# Substitutions in a nanobody designed against ribosomal protein bL21

## The starting interface

The starting design was a 118-residue nanobody (VHH) modelled against strands and loops of bacterial large ribosomal subunit protein bL21. All structures and binding outcomes were computed, and none was measured experimentally.

Target sequence: MFAVFESGGKQHRVAEGEVVRLERLDGAPGDTIVFDRVLMIAEGDDVAIGEPLVEGGQVTGEVVGQGRGKKIRVIKFKRRKNYLRKKGHRQAFTDVRITAINR

Starting nanobody, numbered sequentially rather than by an antibody scheme: EVQLVESGGGLVQAGGSLRLSCAASGFTFGNYRMGWYRQAPGKQRVVVASIYSDGSTYYPDSVKGRFTISRDNAKNTVYLQMNSLKPEDTAVYYCAKYDESDEYAYHWGQGTQVTVSS

A model of the two together, with the target as the first chain:
Amino acid sequence: MFAVFESGGKQHRVAEGEVVRLERLDGAPGDTIVFDRVLMIAEGDDVAIGEPLVEGGQVTGEVVGQGRGKKIRVIKFKRRKNYLRKKGHRQAFTDVRITAINR
Amino acid sequence: EVQLVESGGGLVQAGGSLRLSCAASGFTFGNYRMGWYRQAPGKQRVVVASIYSDGSTYYPDSVKGRFTISRDNAKNTVYLQMNSLKPEDTAVYYCAKYDESDEYAYHWGQGTQVTVSS
Repeated sequence: MFAVFESGGKQHRVAEGEVVRLERLDGAPGDTIVFDRVLMIAEGDDVAIGEPLVEGGQVTGEVVGQGRGKKIRVIKFKRRKNYLRKKGHRQAFTDVRITAINR
Repeated sequence: EVQLVESGGGLVQAGGSLRLSCAASGFTFGNYRMGWYRQAPGKQRVVVASIYSDGSTYYPDSVKGRFTISRDNAKNTVYLQMNSLKPEDTAVYYCAKYDESDEYAYHWGQGTQVTVSS
């Protein structure tokens, strides 16, 4: 069984037991988070597609932790030669373990 | 710090009514979507009502027409009026605060027990 839900302007496809990395959410490790804007739920051949949201659809997770990723290199190429332009930027993220998908 | 304190739970006969209250502090209450969730033993926590800052509401079909969520921004309080209660409404009821984008519920109160006897 998997679900698609929206968080931070992005769609996330998740299954129970999966740890997903999301754009920074509020919460501390161990906190319960419920996403109730679910776009689709699929269980084998039984697929619920929202119009736009699945009625009663929920994705429940537990915050694993908060963090920042490794620095991201922003690569910029000029027409006459290639060179790397390095910029220090770390994206804040929240790791969430999916504990339940409900309809 | 965000604090949510539920009250108003108890034992009630089927067909009866209860009104739950949730006193909120530690945030600008009027700016946030608030909700009521319930959790029966051995089951996951599920939404039973939510109310947006503009006053619009959501109810799943299982409680629509029986439950009413409301808010009093002057008292920083959200309410759940539960009418025509059924034994299947027996659960711990949690007050919830959503994030600033109304995408997820993540702050919870301690919960209040509602038991509906047949």

The binder's CDR3 lay along target residues I33 to D36 and reached S7, G8, L25 and D26, while CDR1 also met D36. The framework extended the interface across target T32, V34, E55, Q58 and A100. Each variant was made from the best design so far, called the reference, and compared with it.

## CDR3 and CDR1 around target F35 and D36

The first variant carried Y104->D in CDR3. The tyrosine had rested against target L25, I33 and F35 and hydrogen-bonded to the D26 backbone. Predicted affinity was severely compromised, and the binder could not be placed reliably. A short, charged side chain probably suited this hydrophobic patch poorly.

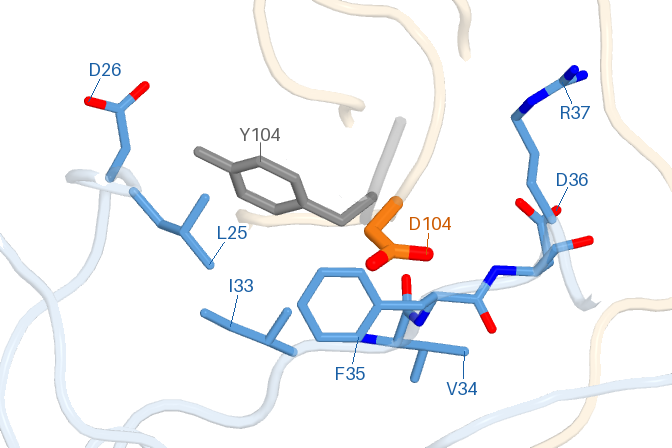
Y104->D overlaid on the reference pose near target L25, D26, I33 and F35, with the old side chain gray, the new one orange and target residues blue. Dashes in these pictures mark polar contacts in a single prediction; the description keeps to bonds found in a majority of the models.

Y98->N replaced a CDR3 tyrosine that lay against target D36 and hydrogen-bonded to it. Modelled binding deteriorated sharply versus the reference, leaving no dependable pose. Asparagine can form hydrogen bonds, but presumably lacked the ring's reach and bulk.

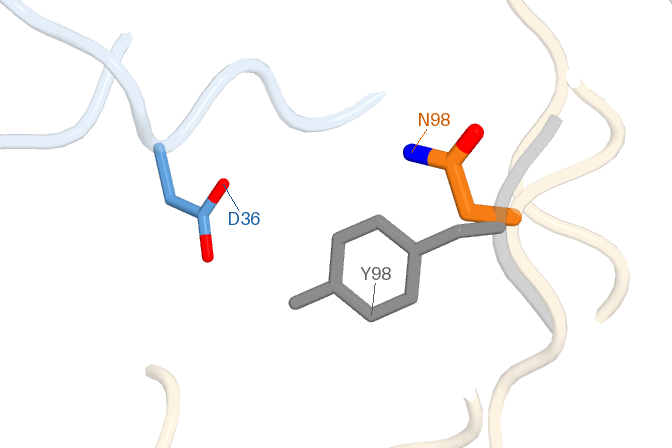
Y98->N overlaid on the reference pose beside target D36.

Y98->R exchanged the same partner of target D36 for a positive residue. It was predicted to impair binding greatly, and the binder's placement was uncertain. A complementary charge apparently could not stand in for the aromatic ring.

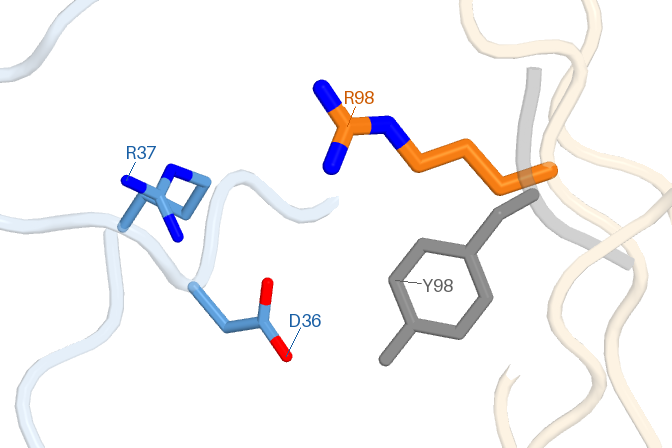
Y98->R overlaid on the reference pose near target D36 and R37.

In CDR1, R33->Y replaced an arginine that formed a salt bridge with target D36. Computed affinity fell steeply, and no reliable complex emerged. Loss of the charge pair or a poor fit of the rigid ring may have been responsible. The starting design remained the reference.

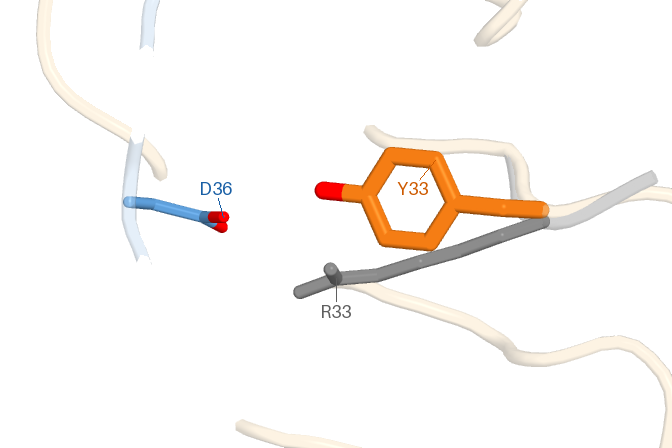
R33->Y overlaid on the reference pose beside target D36.

## The loops around target D26 and D36

D99->S changed a CDR3 aspartate with no consistent target contact. Predicted binding improved, and this variant became the reference. The serine only grazed target D26, while binder Y58 gained a hydrogen bond to target E55. Removing a negative charge near an acidic surface may have eased repulsion.

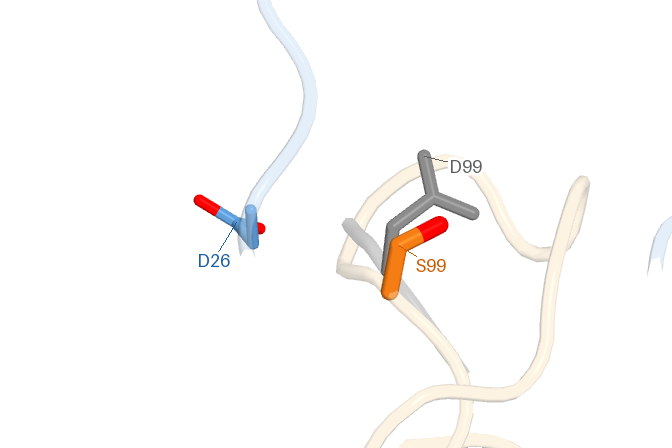
D99->S beside target D26.

Y98->F removed the hydroxyl from the tyrosine that hydrogen-bonded to target D36. It left expected binding about the same and was not retained. The phenylalanine made only marginal contact with D36, and binder D61 lost its backbone hydrogen bond to target E55. Set beside the asparagine and arginine variants, this suggested that the ring mattered more than the hydroxyl, perhaps by supporting the loop's shape.

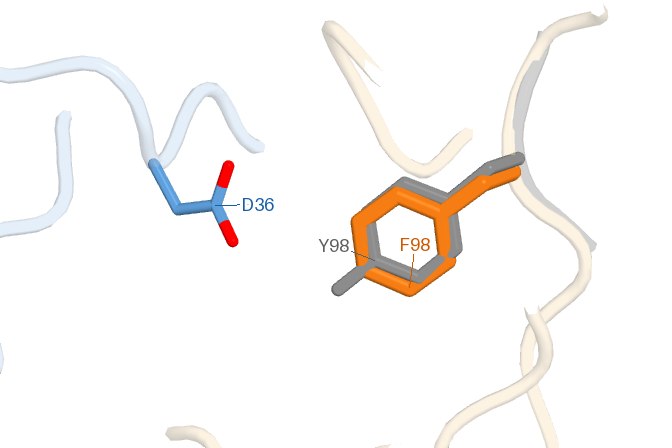
Y98->F beside target D36.

Y106->P replaced a CDR3 tyrosine that leaned on target D26. Predicted affinity dropped far below that of the reference, with no trustworthy pose. Proline restricts the backbone and may have distorted the segment running alongside the target strand.

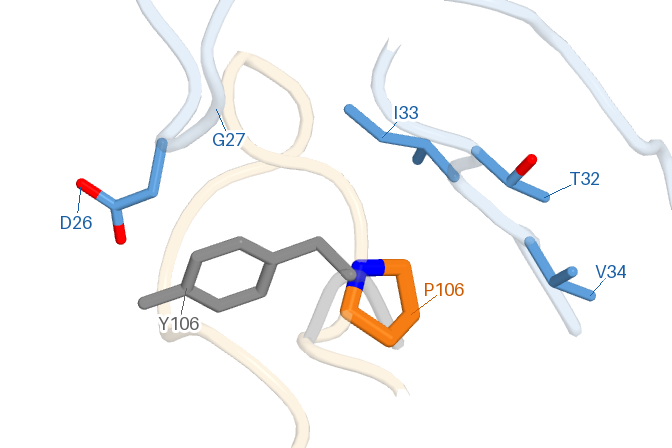
Y106->P overlaid on the reference pose near target D26, G27 and I33.

G30->S in CDR1 and E100->K in CDR3 were introduced together, at positions without persistent target contacts. Modelled binding improved over the reference, and both were carried forward. Neither new residue engaged the target steadily, so contacts did not explain the gain. A more favorable overall charge or a less flexible CDR1 was plausible, but the effects were not separated.

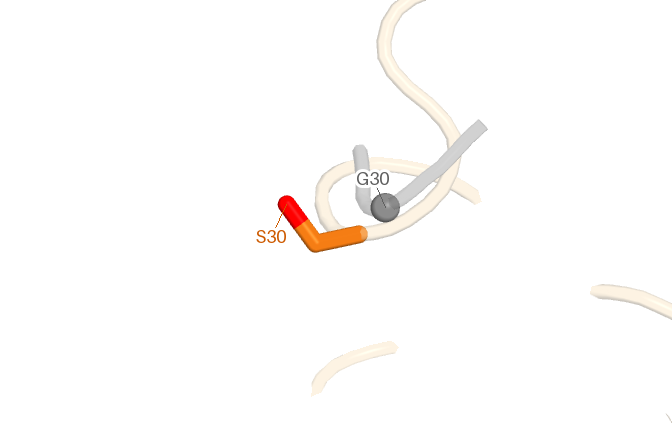
G30->S, with no target residue close enough to be drawn.

Y106->I put a branched aliphatic residue in place of the ring lying on target D26. It was predicted to strengthen binding and joined the reference. The isoleucine kept the D26 contact and also reached target G27 and I33. It probably fitted this junction of loop and strand more closely, without the backbone constraints of proline.

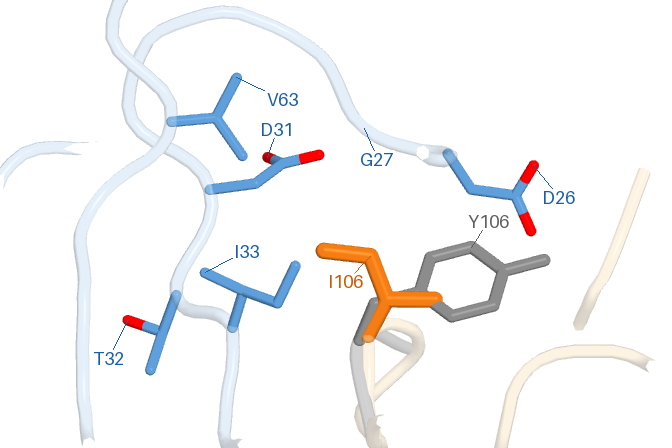
Y106->I among target D26, G27, D31, T32, I33 and V63.

## Contacts along target I33 to R37 and the nearby loops

R33->N was combined with A105->L. The arginine had paired with target D36, and the alanine had shared a backbone-to-backbone hydrogen bond with target V34. Computed affinity was heavily compromised, and the binding mode became uncertain. Lost charge or crowding by leucine could have contributed, but neither substitution was tested alone.

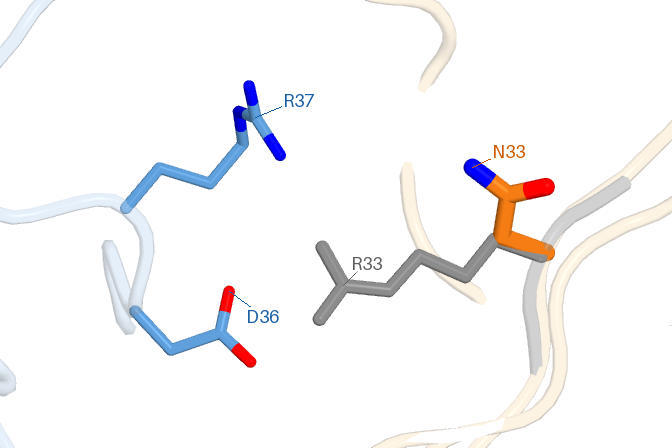
R33->N overlaid on the reference pose near target D36 and R37.

The next variant paired Y52->A in CDR2 with Y104->F. In the reference, Y52 hydrogen-bonded to target R37, while Y104 contacted target L25, D26, I33 and F35 and bonded to the D26 backbone. Predicted binding deteriorated. The alanine made no stable contact, and the phenylalanine kept the hydrophobic patch but lost D26.

Elsewhere, binder R33, Y58 and I106 lost their respective interactions with target D36, G56 and D26, although binder Y37 gained a hydrogen bond to D36. The missing Y104 hydroxyl was a possible cause, but this pair did not isolate it.

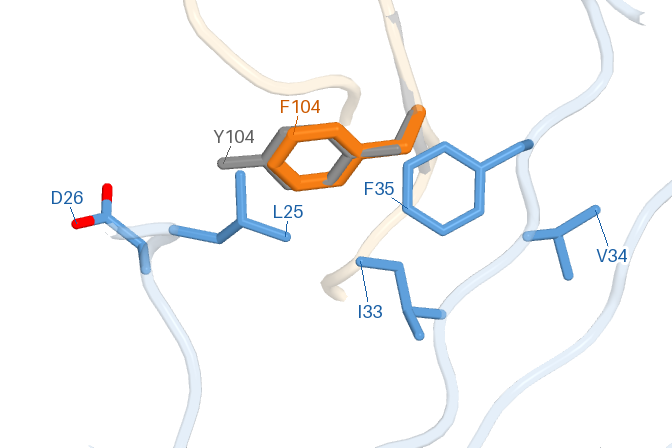
Y104->F near target L25, D26, I33 and F35.

E103->Y replaced a CDR3 glutamate that touched target S7, hydrogen-bonded to the G8 backbone and sat near the like-charged E6. It hardly moved expected binding and was not kept. The tyrosine spread over target E6, S7, G8 and R37 and bonded to the G9 backbone. Wider contact and removal of the like charge thus brought no clear gain, which the contacts alone did not explain.

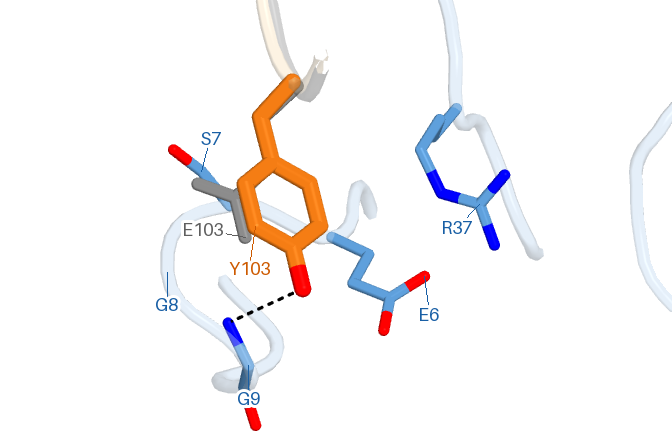
E103->Y near target E6, S7, G8, G9 and R37.

## CDR2 beside target R37 and G56

Y52->G removed the side chain that hydrogen-bonded to target R37. Predicted affinity was essentially unaltered, and the reference stood. The glycine had no lasting contact, and target D36 lost its salbridge partner, binder R33, while gaining a hydrogen bond from binder Y37. Y52 therefore appeared dispensable, and the new bond may have offset the lost charge pair.

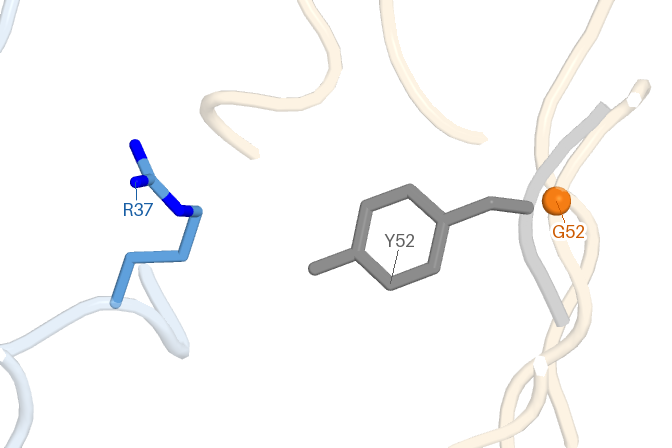
Y52->G beside target R37.

Y52->N and Y58->Q together replaced tyrosines that hydrogen-bonded to target R37 and the G56 backbone, respectively. Modelled binding held steady, and neither was adopted. Both new residues lacked consistent contacts, but binder K64 formed a salt bridge with target E55, possibly compensating.

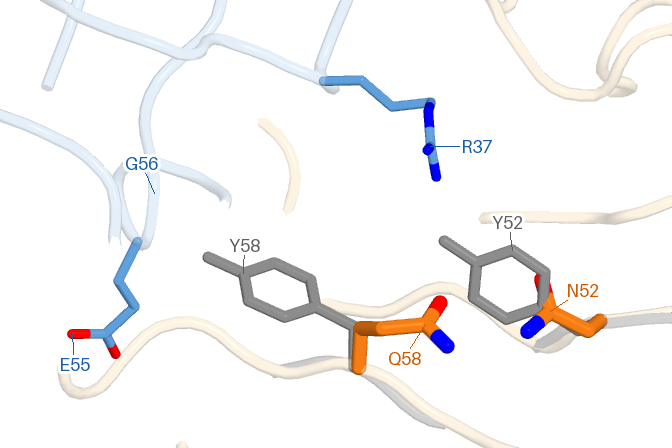
Y52->N and Y58->Q near target R37, E55 and G56.

## CDR3 against target L25, V34 and F35

A105->P changed the residue whose backbone paired with that of target V34. It was predicted to impair binding severely, and no convincing pose was found. Proline lacks an amide hydrogen and fits poorly in strands, so it probably disrupted this pairing.

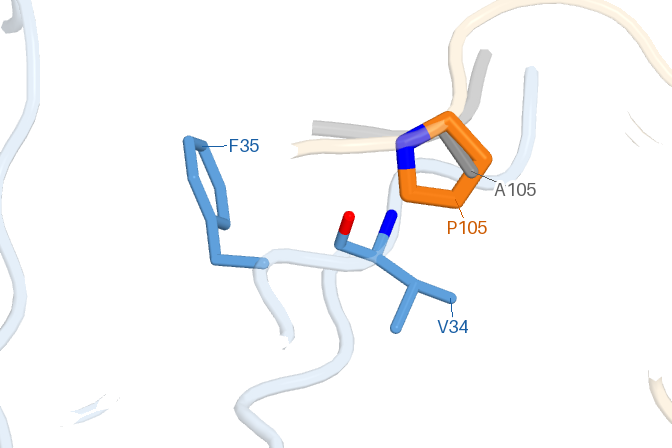
A105->P overlaid on the reference pose near target V34 and F35.

Y104->T placed a small polar residue where tyrosine had covered target L25, I33 and F35 and bonded to the D26 backbone. Computed affinity was greatly reduced. Threonine reached only I33 and F35, and binder D61 and I106 lost packing against target E55 and G27, respectively. New contacts from binder E103 to target E6 and binder H107 to target D26 apparently could not make up for the missing ring and its hydrogen bond.

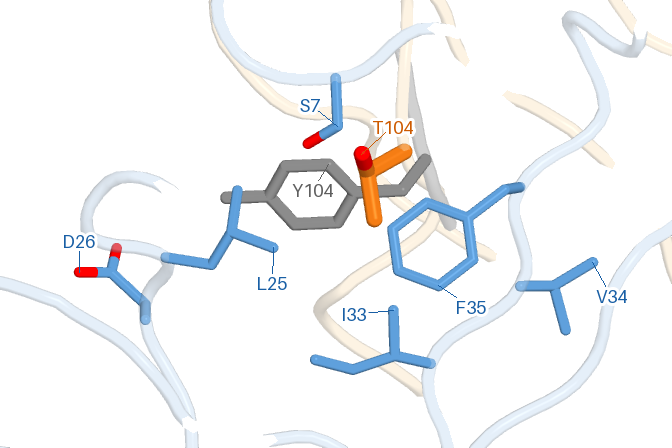
Y104->T near target L25, D26, I33 and F35.

Y58->L was combined with Y104->F, replacing tyrosines that hydrogen-bonded to the backbones of target G56 and D26, respectively. Predicted binding weakened versus the reference. The leucine made no steady contact, the phenylalanine retained only target L25, I33 and F35, and binder I106 lost target D26 and G27. Both variants containing Y104->F fared worse, whereas those confined to CDR2 were neutral. This implicated the Y104 hydroxyl, although its removal was never tested alone.

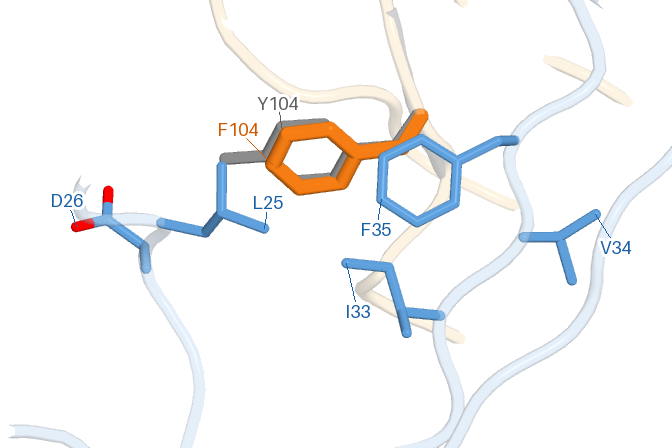
Y104->F beside target L25, D26, I33, V34 and F35.

## The resulting interface

The best design carried G30->S, D99->S, E100->K and Y106->I. Its interface was modelled with confidence, and its predicted binding was far better than that of the starting design.

Final sequence: EVQLVESGGGLVQAGGSLRLSCAASGFTFSNYRMGWYRQAPGKQRVVVASIYSDGSTYYPDSVKGRFTISRDNAKNTVYLQMNSLKPEDTAVYYCAKYSKSDEYAIHWGQGTQVTVSS

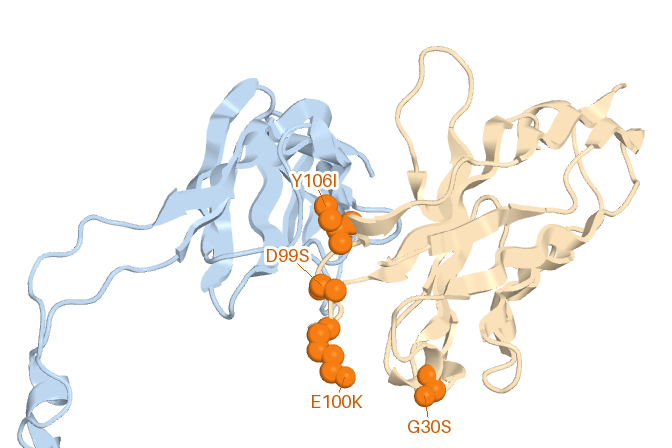
The whole final complex, with the target pale blue, the binder pale orange and side chains that differ from the start as orange spheres.

The predictions favored a binder anchored by CDR3. They preferred tyrosine at position 104, spanning the target's L25, I33 and F35 patch and bonding to the D26 backbone. Next to it, they favored alanine at 105 for backbone pairing with target V34, and isoleucine at 106 against target D26, G27 and I33. Near target D36, they favored an aromatic ring at binder position 98 and arginine at 33, although the salt bridge itself was not always needed.

Binder positions 52, 58 and 103 tolerated some change, and less negative charge at 99 and 100 accompanied predicted gains. The predictions argued against proline at 105 or 106, nonaromatic residues at 98, replacing binder R33, and shortening Y104 or, probably, removing its hydroxyl.